User: The target is ribosomal protein L14e from Nitrososphaerota, and the binder is a nanobody. How does the starting design sit?

Target: MAEVGRIVVKVAGRDAGLKGVVVNVVGGNRVLVTGPPSLTGLRRRAVNILHILPTQYKIEVKRDASDAEVVKALEESGLIDYMKRRAEISRW

Starting design: QLQLVESGGGLVQAGGSMRLSCAASRNIAGVLIGWHRQAPGKQRELVAKILKEYSGEADSVKGRFTISRDNTKNTVYLQMNSLKVEDTAVYYCAAMGRGGDWKYWGQGTQVTVSS

Computed backbone of the complex, before any changes:
């Protein structure tokens, strides 16, 4: 489920394997995700839910939380190192 | 080329269970694999997807279907429990291509749920 605060993995495109945090649900099948870019390289942008997979981790952030607020919540949850680990993905 | 072959479909009573298999011709551990279905008169829909340890199921089947993989094989599974007549469809295994689209498809396996 793609909900605000969910940590997700990009599964397609040049960003495949990068992790991000859902910060808004923008309607249709798209969600707003940030790494933030300083942490994972993933810029804040709307992404198709087909191109992400949820992880077991969720952090407490408000809708449209800033990148700084997301980093703080990740630090408080002990997930900074987890976010930095890029999943290895075969590109077909 | 990547080839995918589905198996395990058939006739099952409502409330029953069934496991579908998707066998791949190459290593797919780092490849996004999805199970899709198409019921008569309906559009094809994604029901589950998996990439490495990350997986998810569609809301329409959440709690009843589970996607998994065997790390020692090039095989992805769909475990379907508490089957309903509405689950009757041809089930397809697909792999995502570099462009972010479902590029490689199996030929499908029929699942028929009788009341």
């Amino acid at each position: 489920m793609a909900e605000v605060g969910r940590i997700v993995v990009k599964v397609a495109g040049r960003d495949a394997g990068l992790k991000g945090v859902v910060v808004n649900v923008v309607g249709g099948n798209r969600v707003l995700v940030t790494g933030p870019p300083s942490l994972t390289g993933l810029r804040r942008r709307a992404v198709n839910i087909l191109h992400i997979l949820p992880t077991q981790y969720k952090i407490e952030v408000k809708r449209d939380a800033s990148d700084a607020e997301v980093v703080k919540a990740l630090e408080e949850s002990g997930l900074i190192d987890y976010m930095k680990r890029r999943a290895e993905i075969s590109r077909w | 080329q990547l080839q995918l072959v589905e198996s395990g479909g058939g006739l099952v009573q409502a409330g029953g269970s069934m496991r579908l298999s998707c066998a791949a011709s190459r290593n797919i551990a780092g490849v996004l694999i999805g199970w899709h279905r198409q019921a008569p008169g309906k559009q094809r829909e994604l029901v589950a997807k998996i990439l490495k340890e990350y997986s998810g199921e569609a809301d329409s089947v959440k709690g009843r279907f589970t996607i998994s993989r065997d790390n020692t094989k090039n095989t992805v599974y769909l475990q379907m429990n508490s089957l309903k007549v509405e689950d009757t469809a041809v089930y397809y295994c697909a792999a995502m291509g570099r462009g972010g689209d479902w590029k490689y498809w199996g030929q499908g396996t029929q699942v028929t749920v009788s009341s």

Model: All structures and binding effects here are computed, not measured. Numbering is sequential along each chain.

In CDR2, Lys49 hydrogen-bonds to the backbone of target Ile49 and Ile52, Leu51 rests against target Val11 and Ile89, and Tyr54 covers target Val9, Leu53 and Thr55. CDR1's Gly30 and CDR3's Arg98 pair backbones with the target's tail at Ser90 and Trp92, respectively.

User: What does G30F+L32Y+G100A do?

Model: Predicted affinity is lower. Phe30 adds contact with the target's tail and Tyr32 bonds to target Leu50, but backbone hydrogen bonds to target His51 and Glu88, from binder positions 100 and 52, disappear. Those losses may outweigh the gains.

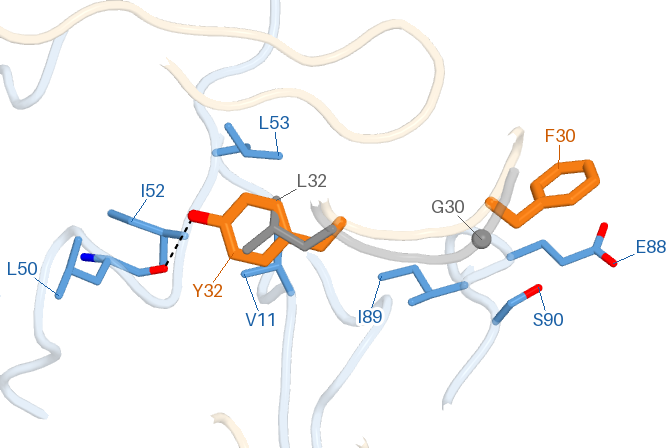
L32Y and G30F near target Val11, Leu50 and Ile89, with old side chains gray, new ones orange and target residues blue. In every panel, a dashed line is a polar contact in that particular model; only those that persist from model to model count as bonds in the text.

User: And S55I in CDR2?

Model: It is predicted to be harmless. Either side chain only grazes target Leu53 and Pro54, so the start remains the incumbent, the best design so far.

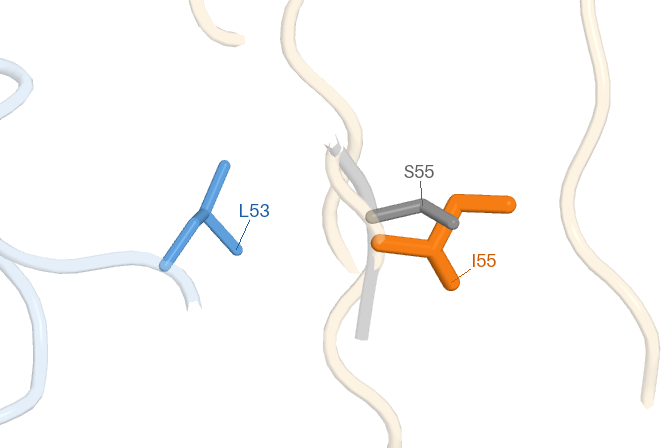
S55I beside target Leu53.

User: What about G30K?

Model: Predicted affinity is about the same, so it is not kept. Lys30 retains the backbone bond and adds a salt bridge to target Glu88, perhaps offset by binder Gly100 losing its bond to target His51.

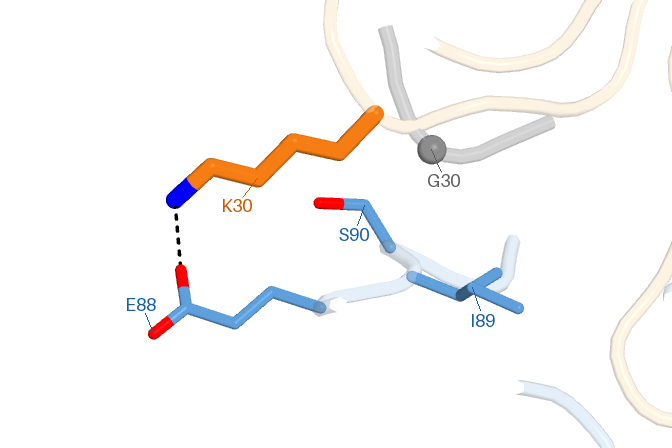
G30K with target Glu88, Ile89 and Ser90.

User: How does N27D+K49P+Y104P fare?

Model: It is predicted to weaken binding greatly, and no reliable pose emerges. Binder Asn27 and Tyr104 only brush target Trp92, so the likelier cause is Pro49, which cannot donate lysine's hydrogen bonds.

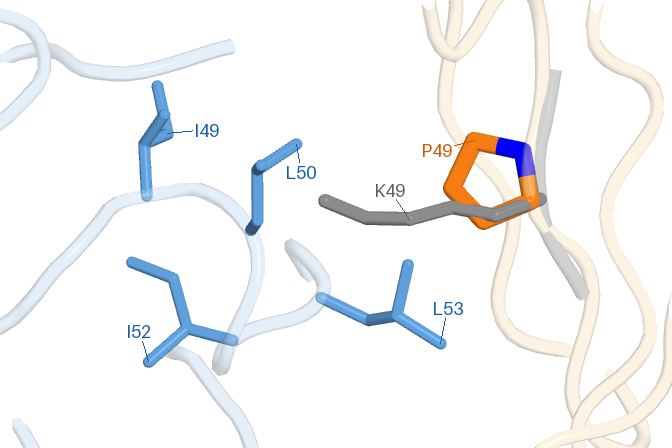
K49P with target Ile49, Leu50, Ile52 and Leu53.

User: And G30E+Y54F+M96Q?

Model: Predicted affinity is far lower, with no dependable pose to explain it. Glu30 might repel target Glu88, Phe54 lacks tyrosine's hydroxyl, and Gln96 is more polar than the methionine against target His51. Any could contribute.

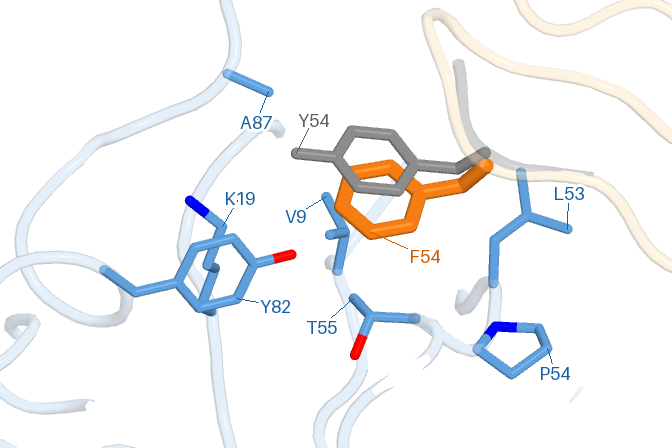
Y54F laid onto the earlier pose, near target Val9, Leu53 and Thr55.

User: What does G97R do in CDR3?

Model: It is predicted to strengthen binding, and this candidate becomes the incumbent. Arg97, like glycine, only skims target Trp92, but its neighbor Arg98 gains a backbone bond to target Gly13, despite nearing the like-charged target Arg91. The benefit may come through loop shape.

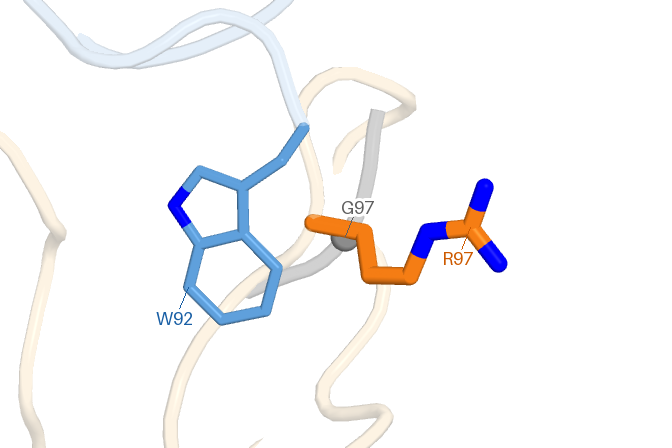
G97R beside target Trp92.

User: And G56L?

Model: Predicted affinity is higher, so Leu56 is carried forward. Glycine here scarcely reaches target Leu53, whereas leucine lies against target Met1 and Pro54, plausibly extending CDR2's hydrophobic footprint.

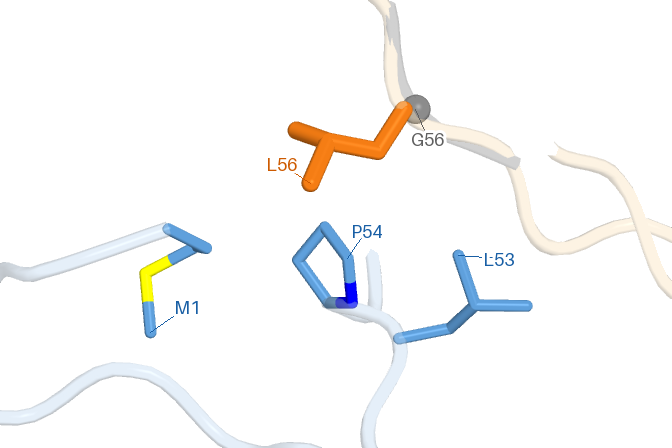
G56L with target Met1, Leu53 and Pro54.

User: What about G30Y+K49F+R98I?

Model: This is predicted to be very harmful, and the candidate cannot be placed reliably. Phenylalanine cannot reproduce Lys49's bonds to the target backbone, now including Leu50, although the other replacements may also matter.

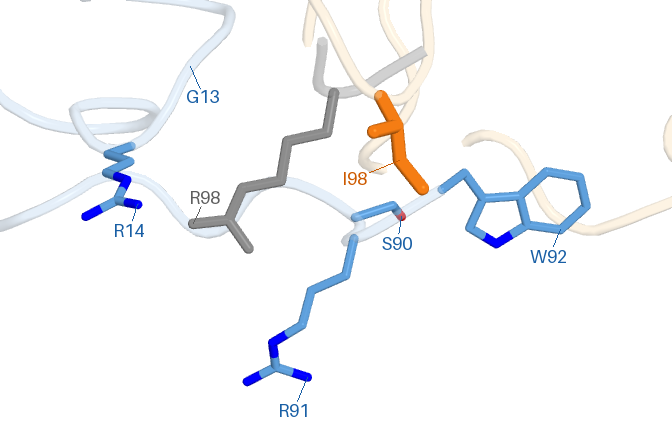
R98I laid onto the earlier pose, near target Gly13, Arg91 and Trp92.

User: How does K52L+W102F fare?

Model: The pair is predicted to be helpful and joins the incumbent. Binder position 52 trades a hydrogen bond to target Glu88 for nonpolar contact with target Ala87. Phe102 reaches target Leu50, where tryptophan has no steady partner, and contacts around target Trp92 rearrange. Neither replacement can be credited alone.

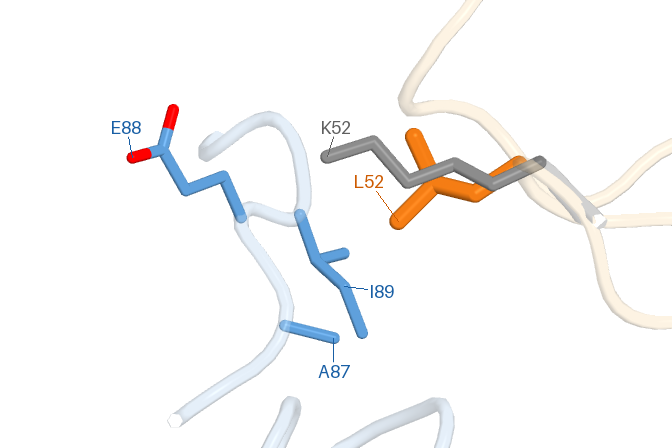
K52L with target Ala87, Glu88 and Ile89.

User: And G30K+L32V+R98P?

Model: Predicted affinity is higher, and all three are kept. Lys30 forms a salt bridge with target Glu88, while Val32 preserves contact with target Val11. Pro98 keeps the bond to target Gly13 and settles against target Arg91 and Trp92, as binder Met96 and Arg97 gain hydrogen bonds to that tryptophan. Proline may stiffen CDR3 usefully, but its effect is not isolated.

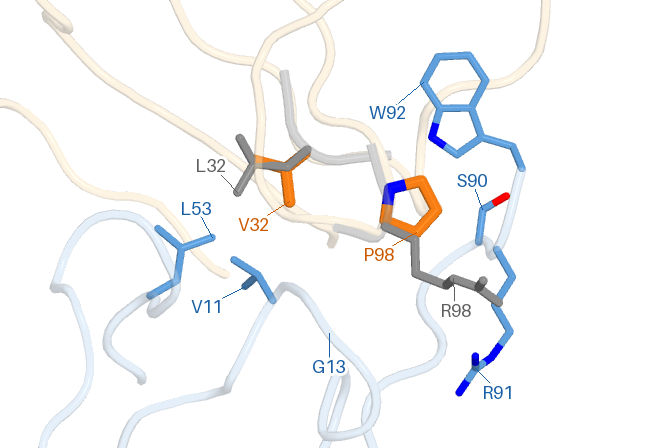
R98P and L32V with target Val11, Gly13, Arg91 and Trp92.

User: What does K49W+I50M+R97M do?

Model: It is predicted to weaken binding sharply. Trp49 touches target Leu50 and Leu53 without lysine's hydrogen bonds, and binder positions 96 and 97 lose theirs to target Trp92. Met50 stays peripheral. Nonpolar contact apparently cannot replace those bonds.

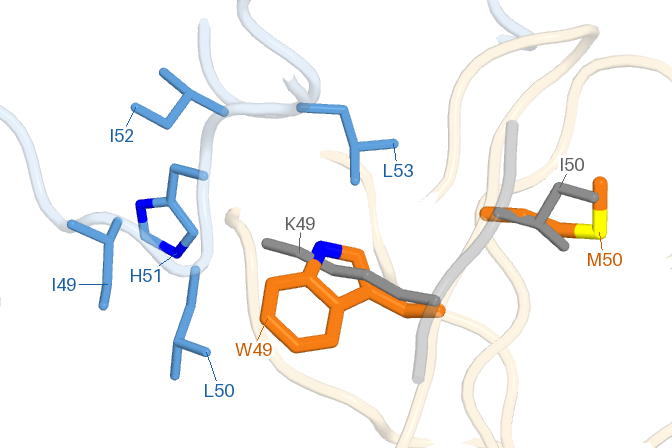
K49W and I50M beside target Ile49 through Leu53.

User: What about R26G in CDR1?

Model: Predicted affinity is essentially unchanged, and the incumbent stays. Neither residue holds a steady target contact in this background, which may explain the tolerance.

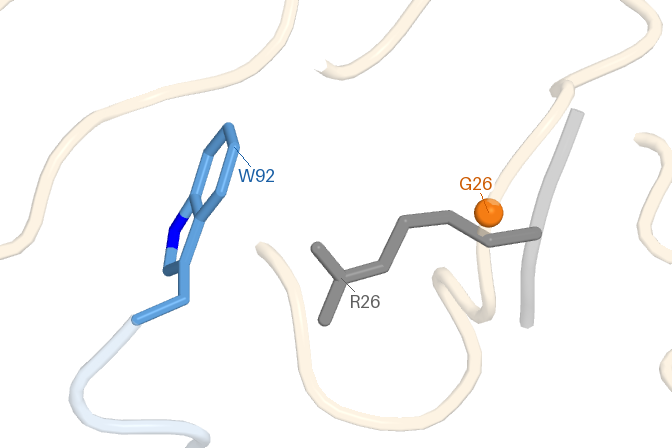
R26G with target Trp92.

User: And Y104R in CDR3?

Model: The replacement is predicted to be harmless, but is not adopted. Arginine lies against target Trp92 as tyrosine does, and both offer a flat group suited to an aromatic neighbor.

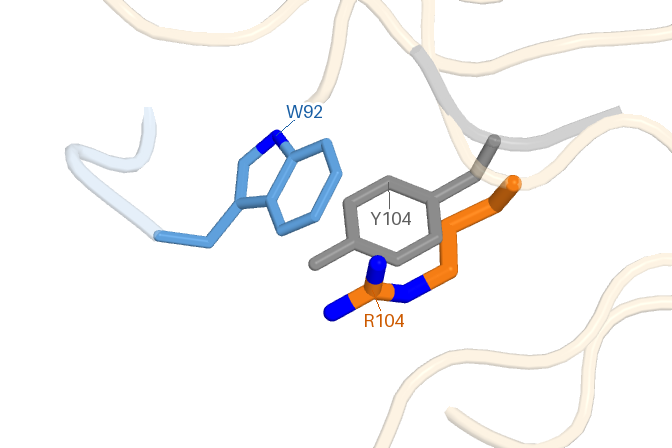
Y104R beside target Trp92.

User: How does L51R+Y54R fare?

Model: Predicted affinity is much lower, with no trustworthy pose. Both original side chains cover a largely hydrophobic target surface, including Val9, Val11, Leu53 and Ile89, where burying charge is probably costly.

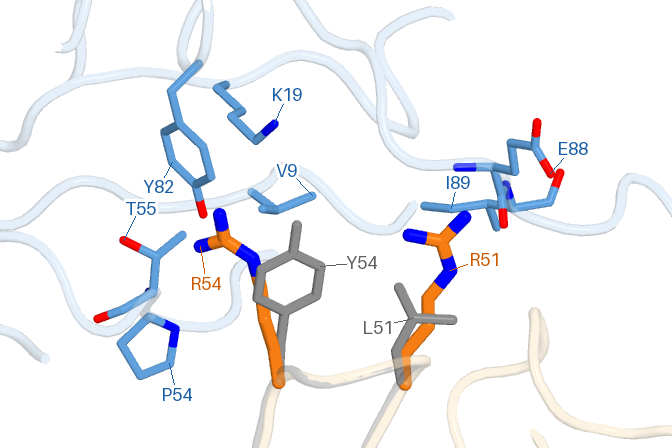
Y54R and L51R laid onto the earlier pose, near target Val9, Lys19 and Ile89.

User: What about Y54W+F102L?

Model: Together they are predicted to be harmful. Trp54 reaches further and hydrogen-bonds to target Tyr82. However, Leu102 loses phenylalanine's now light touch on target Leu50, and binder Met96 loses both that same contact and its bond to target Trp92. The CDR3 losses may dominate.

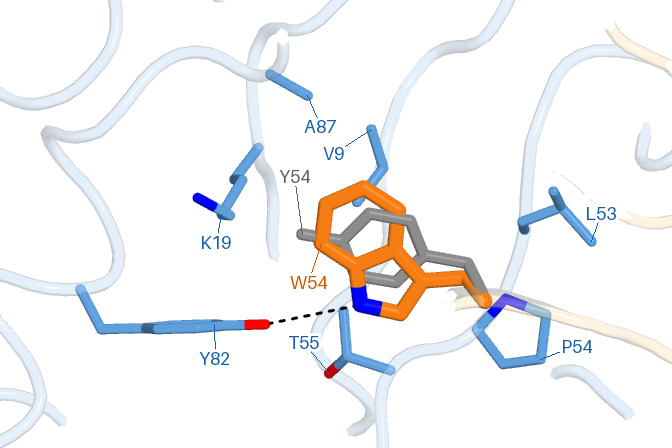
Y54W with target Val9, Lys19, Leu53 and Tyr82.

User: And K49E?

Model: This alone is predicted to weaken binding greatly. Glu49 still meets target Leu53, but the hydrogen bonds to the target backbone vanish, the pose shifts, and contacts drop away in every CDR. Lysine can donate to backbone carbonyls, whereas glutamate probably repels them.

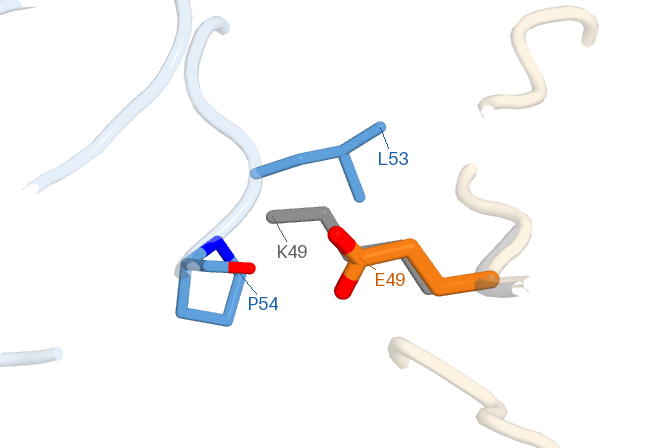
K49E near target Leu53 and Pro54, with the old binder laid onto the new pose.

User: What does S55A+F102L do?

Model: Predicted affinity is lower. Ala55 remains marginal, like serine, while binder positions 102 and 96 both lose touch with target Leu50. That echoes the other F102L candidate and casts suspicion on Leu102 without isolating it.

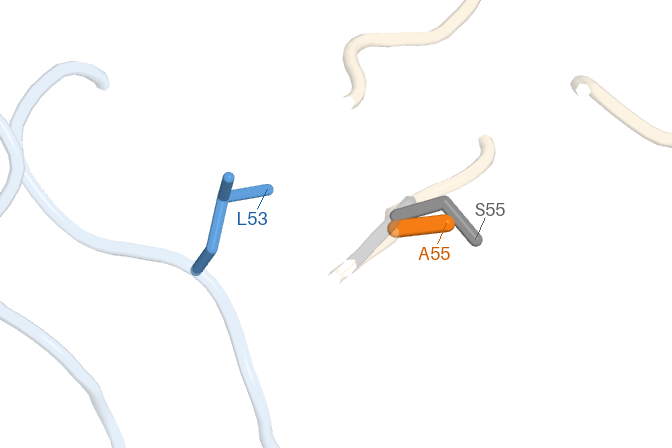
S55A beside target Leu53.

User: And S55T?

Model: Predicted affinity is about level, so the incumbent stands. Threonine, like serine, only brushes target Leu53 and Pro54. Binder Leu56 loses contact with target Met1 at no evident cost.

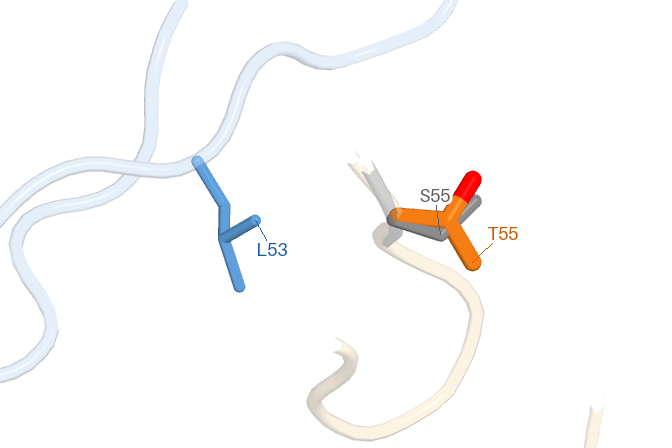
S55T beside target Leu53.

User: Which design is best overall?

Model: The incumbent, carrying G30K+L32V+K52L+G56L+G97R+R98P+W102F. Its predicted affinity is far higher than the start's, and its interface is modelled with confidence.

Final design: QLQLVESGGGLVQAGGSMRLSCAASRNIAKVVIGWHRQAPGKQRELVAKILLEYSLEADSVKGRFTISRDNTKNTVYLQMNSLKVEDTAVYYCAAMRPGGDFKYWGQGTQVTVSS

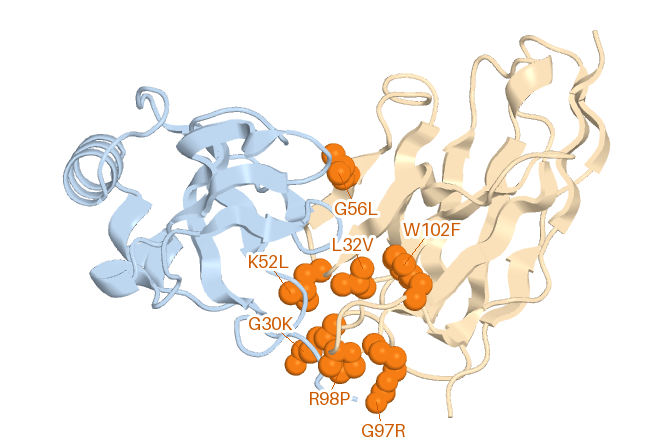
The final complex, with the target pale blue, the binder pale orange and side chains that differ from the start as orange spheres.

User: What does this target want from a binder?

Model: The predictions favor lysine at binder position 49, donating hydrogen bonds to the backbone of target Ile49, Leu50 and Ile52. Nearby they favor hydrophobic or aromatic side chains: Val32 and Leu51 on target Val11, Tyr54 over target Val9 and Leu53, and Leu56 against target Met1 and Pro54.

They also favor holding the target's tail, with a backbone bond from binder position 30 to target Ser90 and binder Met96, Arg97 and Pro98 around target Trp92. Arg97 and Leu56 have individual support, while the other retained replacements are predicted to help as groups. Binder positions 26, 55 and 104 tolerate the single replacements tried.

The predictions argue against replacing Lys49, placing arginines at both 51 and 54, and, less certainly, swapping Phe102 for leucine. Extra contact seems a poor trade when it costs hydrogen bonds along the target's central backbone.